# Mutating a minibinder against a Veillonella DUF1934 protein

The surface this binder covers on the DUF1934 domain-containing protein from Veillonella consists of strands and their neighboring loops. A short binder strand pairs with one target strand, while two binder helices lie against the surface alongside.

Target sequence: MEQIKRKDETLYIGSDWSRVYEIKGMDLKDATAICKFRDTNDTLLIEAECTIQDNRIYLTVKSALSLKIPRGVKQGKYDIFLIGNTYTYKIMMGSITFIPDVSMH

Starting binder, 94 residues: SPTETLMLSPQMRFGIIAQSLQKLREALAAGESAYAKKTVFPILSLLISIAKDFPDDPGARRETRKKYNQLQEAVKDDPELARIAEENRAAVLN

Folding the sequences together gives this model.
Amino acid sequence: MEQIKRKDETLYIGSDWSRVYEIKGMDLKDATAICKFRDTNDTLLIEAECTIQDNRIYLTVKSALSLKIPRGVKQGKYDIFLIGNTYTYKIMMGSITFIPDVSMH
Amino acid sequence: SPTETLMLSPQMRFGIIAQSLQKLREALAAGESAYAKKTVFPILSLLISIAKDFPDDPGARRETRKKYNQLQEAVKDDPELARIAEENRAAVLN
Repeated sequence: MEQIKRKDETLYIGSDWSRVYEIKGMDLKDATAICKFRDTNDTLLIEAECTIQDNRIYLTVKSALSLKIPRGVKQGKYDIFLIGNTYTYKIMMGSITFIPDVSMH
Repeated sequence: SPTETLMLSPQMRFGIIAQSLQKLREALAAGESAYAKKTVFPILSLLISIAKDFPDDPGARRETRKKYNQLQEAVKDDPELARIAEENRAAVLN
């Protein structure tokens, strides 16, 4: 049985959101990452920009993208998949809380 | 948030190895020797990384031997890949 890291997150709408994960134990050459955010009804909200460099996964949601999250959505879920030439693996998952802005609408 | 280091667990590495072994078997069945060769080295690299990172974990050592034996069985009829697996046996099973 595979252990998936669970980590709950918070995203402040209207601000940049970024995370960097350095992977130990495997070379990420030619791998890609996918990170999607959905509401509690499984509707896609946004997708983070994911890049991989130097065995690090960079995830970014720019402030402008976060403003596309519907204002009534306060809670959701996300996961991160790592996709290599011979594998597809969920490496992280969790809930996410969306904190609405006051000034950016 | 700051940079976070994610040390991949043995279970995750074995899961990736299992998927890679399945792809290796499919490639060999399809006669795709170049793709099969590209698949063998990452499997060996992951097995070696588990041996290095978890040397005192008896469960990880047992599973490493099991996966290595599965690799040897998968490549047994390809002389070049069988040689590559055998050349790395000591590094995997030390």

All structures here are computed, and the effects on binding are estimates that no experiment has tested. Each mutant is built on, and compared with, the best design so far, called the working design.

## M7Q

Binder M7, in the strand, rests against target K24. What does a polar glutamine do here?

The mutation is predicted to leave the stability of the complex about the same, so the working design stands. Q7 also rests on target K24, suggesting that this contact does not need methionine.

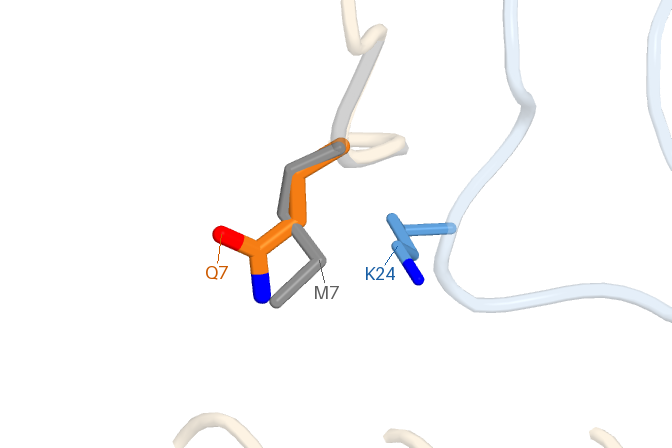
M7Q beside target K24, with the old side chain in gray, the new one in orange and target residues in blue. These views use one predicted model apiece and draw its polar contacts as dashes; the text counts only contacts that most of the models share.

## M12F

Binder M12, in the first helix, packs against target Y89 and I91. How does phenylalanine compare?

It is predicted to destabilize the complex, and M12 stays. F12 has the same partners, so the contacts do not explain the loss; a rigid ring may fit less comfortably than a flexible chain.

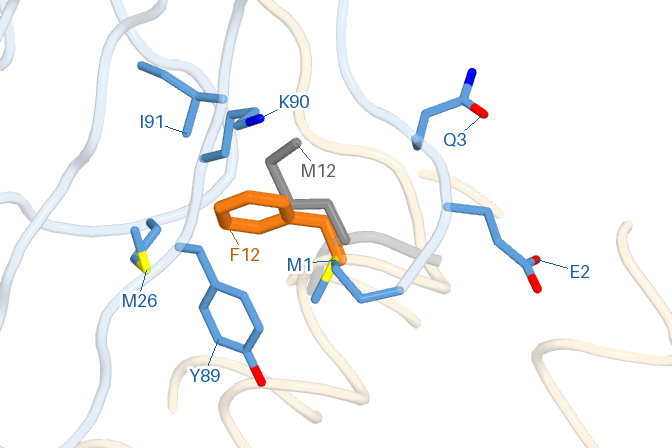
M12F with target residues including Y89 and I91.

## P2F+Q19Y

Binder P2, in the opening loop, grazes target V20. First-helix Q19 lies against target Y87 and hydrogen-bonds to the T88 backbone. What follows when both become aromatic?

The pair is predicted to destabilize the complex greatly and is dropped. F2 gains backbone pairing with target V20, while Y19 contacts target T86 and Y87 but lacks the T88 bond. Binder K23 also leaves target T86. The missing bond may matter, though neither mutation is tested alone.

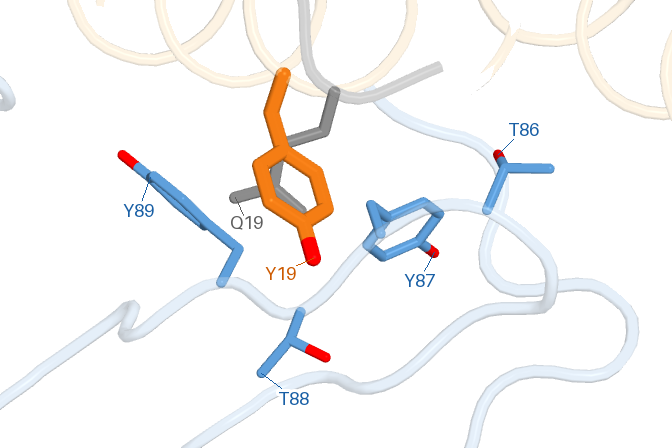
Q19Y with target T86, Y87, T88 and Y89.

## R13Y+S49N

Binder R13, in the first helix, touches target G25, whose backbone hydrogen-bonds with second-helix S49. What happens with tyrosine and asparagine here?

Strong destabilization is predicted, and the working design stays. N49 keeps the bond and Y13 bonds to the target K24 backbone, but binder L8 loses its backbone bond to target K24 and its packing on M26. The pair may be dislodging the end of the binder strand.

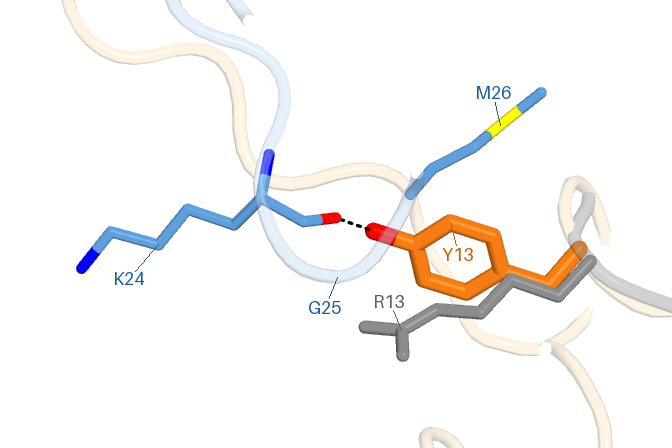
R13Y with target K24, G25 and M26.

## Q19M+L46Y

Binder Q19 meets target Y87 and T88, and second-helix L46 packs on target M26. How do methionine and tyrosine fare?

Together they are predicted to destabilize the complex severely, so neither is kept. M19 only brushes target T86. Y46 retains target M26 and bonds to the D27 backbone, but binder Y35, T39 and S49 lose their contacts, suggesting a poorly seated second helix.

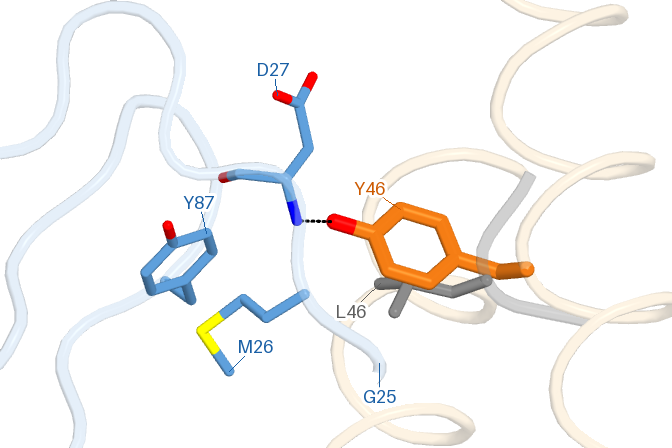
L46Y with target G25, M26, D27 and Y87.

## L6F

Binder L6, in the strand, packs on target K5 and I23 and pairs its backbone with E22 and K24. What does a phenylalanine ring change?

L6F is predicted to stabilize the complex and joins the working design. F6 keeps those contacts and also reaches target I91 and M92, probably burying hydrophobic surface that leucine leaves uncovered.

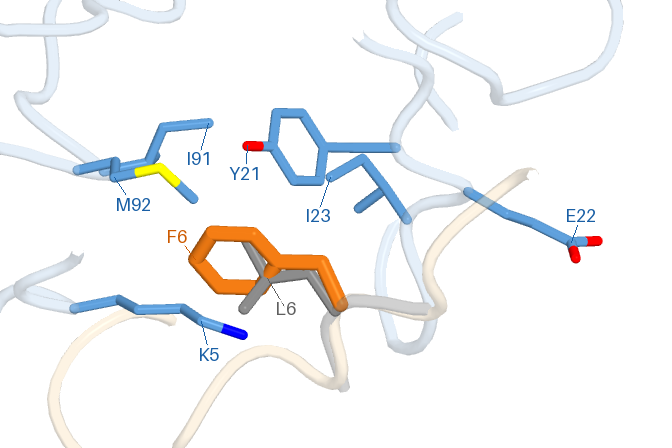
L6F with target K5, Y21, E22, I23, I91 and M92.

## L46Y

Binder L46 sits against target M26. What does tyrosine do here without an accompanying mutation?

It is predicted to destabilize the complex greatly, and leucine stays. No reliable bound pose emerges, so there are no new contacts to interpret. Tyrosine may be too bulky here, and could account for much of the loss with Q19M+L46Y.

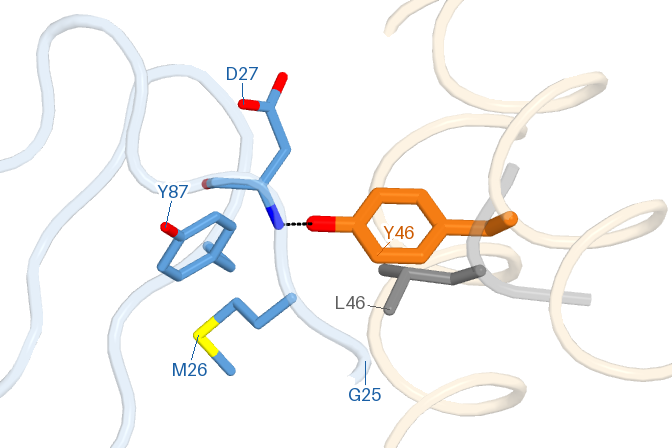
L46Y with target G25, M26, D27 and Y87.

## Q11V

Binder Q11, in the first helix, skims target M1, E2, Q3 and Y89. Does valine make a difference?

Predicted stability is essentially unchanged, and Q11 remains. V11 packs on target M1, E2 and Q3, but this chain end may be too mobile for the contact to be worth much.

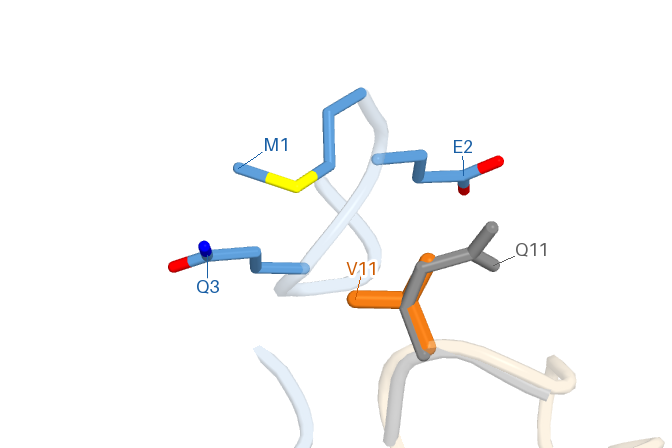
Q11V with target M1, E2 and Q3.

## T3D+I16M

Binder T3, just before the strand, contacts target V20 and E22. First-helix I16 nestles against target M26, Y87 and Y89. What comes of aspartate and methionine?

A large destabilization is predicted, and both are discarded. M16 keeps the same partners, while D3 turns to target R19 and the V20 backbone. An acid may sit poorly near target E22, or methionine may pack less snugly; this mutant cannot separate the two.

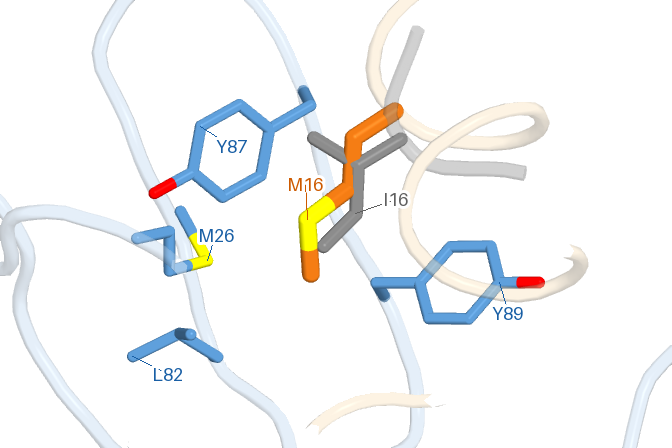
I16M with target M26, L82, Y87 and Y89.

## E4Q+R13H

Binder E4, in the strand, forms salt bridges with target K5 and K7, packs on Y21 and pairs with the V20 and E22 backbone. Binder R13 touches target G25. How does the complex respond to glutamine and histidine?

The pair is predicted to destabilize it sharply and is not kept. The pose shifts: Q4 now pairs with target S18 and V20, and H13 meets target I23 and K24. The salt bridges may help hold the strand in register, although R13H could also drive the slip.

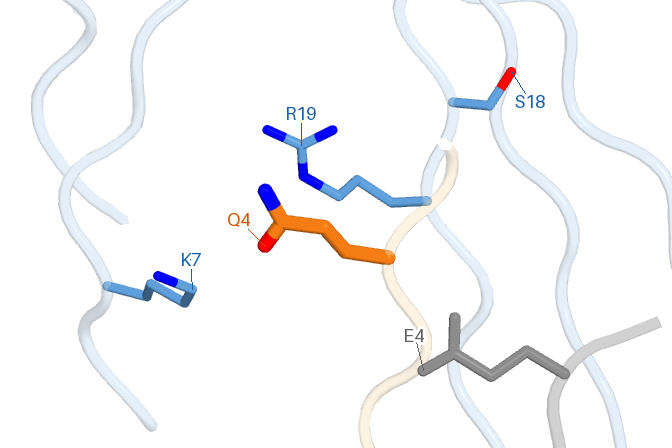
E4Q with target K7, S18 and R19, the old binder laid onto the new pose.

## E4Q+F6Q

Binder E4 bridges to target K5 and K7, while F6 packs on target K5, I23, I91 and M92. What if both become glutamine?

This mutant is predicted to destabilize the complex greatly, so the working design stands. Backbone pairing survives, but the salt bridges vanish. Q6 bonds to the target I91 backbone and no longer packs on I91 or M92. Lost charge attraction and lost hydrophobic burial may both contribute.

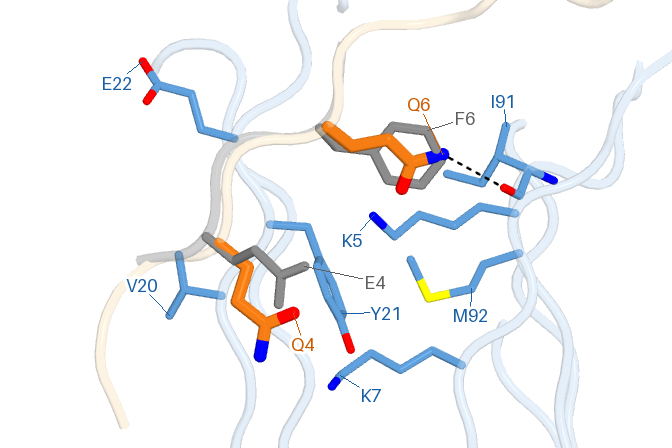
E4Q+F6Q with target residues including K5, K7, I91 and M92.

## S1N+R13L

Binder S1, at the chain's tip, hydrogen-bonds to the target S18 backbone, and R13 lies on target G25. How do asparagine and leucine compare?

They are predicted to destabilize the complex heavily and are set aside. N1 finds no lasting partner, and L13 moves to target M26. All three mutants replacing R13 fare badly, which hints that arginine matters, but each carries another mutation.

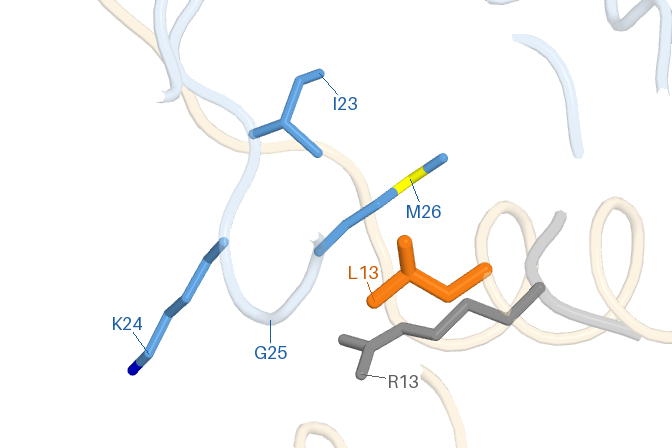
R13L with target I23, K24, G25 and M26.

## M7F

Binder M7 leans on target K24. What does an aromatic ring do in its place?

No appreciable change in stability is predicted, and M7 stays. F7 touches the same target lysine, as glutamine does, so this position seems tolerant of varied chemistry.

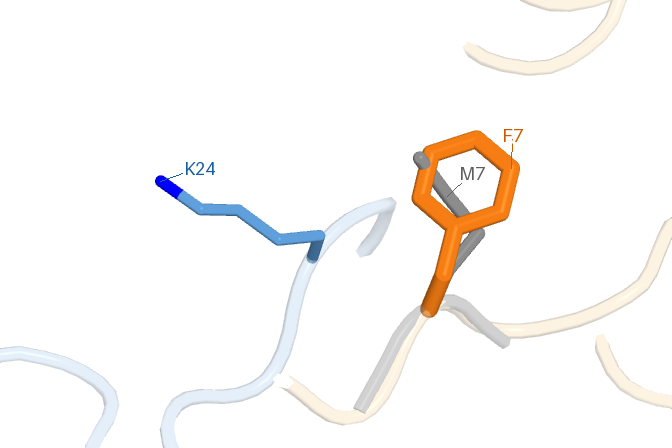
M7F beside target K24.

## T3V+S9P

Binder T3 contacts target V20 and E22, and S9, in the loop after the strand, just reaches target Q3. What is the effect of valine and proline?

The pair is predicted to stabilize the complex, and both enter the working design. V3 adds target R56 to its contacts, and P9 packs on target Q3. Valine favors an extended backbone and proline may stiffen the loop, but neither can be credited alone.

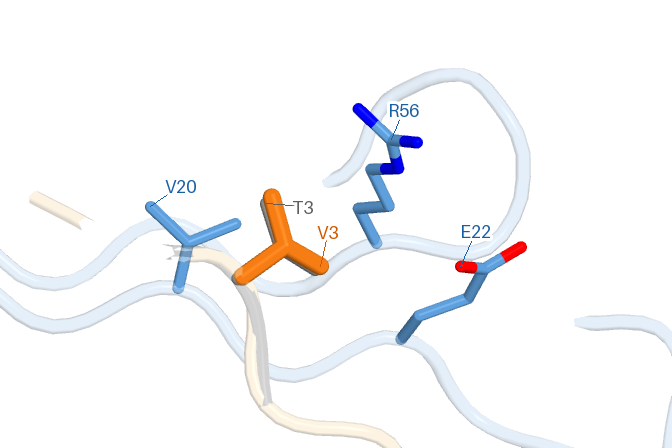
T3V with target V20, E22 and R56.

## L8D

Binder L8, just past the strand, packs on target I23 and M26 and bonds to the K24 backbone. How does aspartate behave here?

It is predicted to destabilize the complex drastically, so L8 is retained. D8 scarcely reaches target K24, and the pose shifts, bringing binder E4 near the like-charged target E9. Putting a charge on this hydrophobic patch probably removes an anchor.

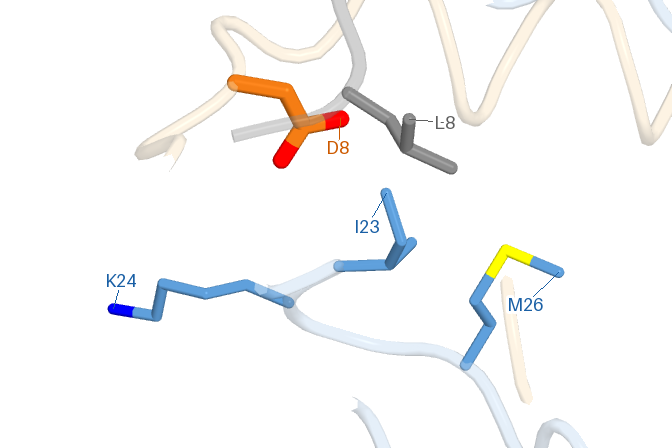
L8D with target I23, K24 and M26.

## Y35K

Binder Y35, in the second helix, hydrogen-bonds to the target N85 backbone. What happens with lysine?

The complex is predicted to be about as stable as before, and the working design is unchanged. K35 makes no persistent target contact, suggesting that this bond contributes little.

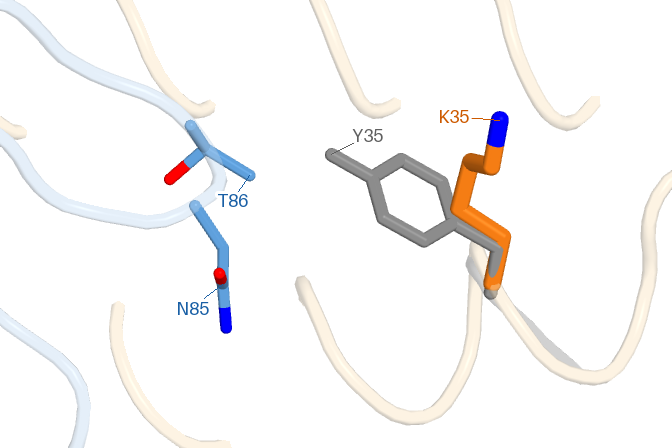
Y35K with target N85 and T86.

## What this target wants from a binder

The best design carries T3V+L6F+S9P and is predicted to form a much more stable complex than the starting binder.

Final sequence: SPVETFMLPPQMRFGIIAQSLQKLREALAAGESAYAKKTVFPILSLLISIAKDFPDDPGARRETRKKYNQLQEAVKDDPELARIAEENRAAVLN

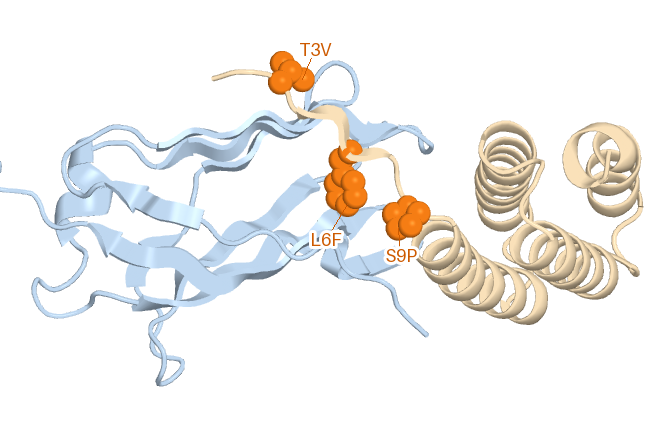
The final complex, with the target in pale blue, the binder in pale orange and side chains that differ from the start as orange spheres.

The predictions favor a binder strand paired with target V20, E22 and K24, flanked by hydrophobic anchors. The clearest preferences are phenylalanine at binder position 6, reaching target I91 and M92, and leucine at 8, covering target I23 and M26. Methionine at 12 and leucine at 46 both do better than the aromatic replacements tried.

Paired mutations give less certain support to valine at 3 with proline at 9, and to keeping glutamate at 4 near target K7, arginine at 13, isoleucine at 16 and glutamine at 19. Binder positions 7, 11 and 35 tolerate the substitutions tried.

The predictions argue against a charge on the target I23 and M26 patch, added rings at binder positions 12 and 46, and changes that pull the strand out of register.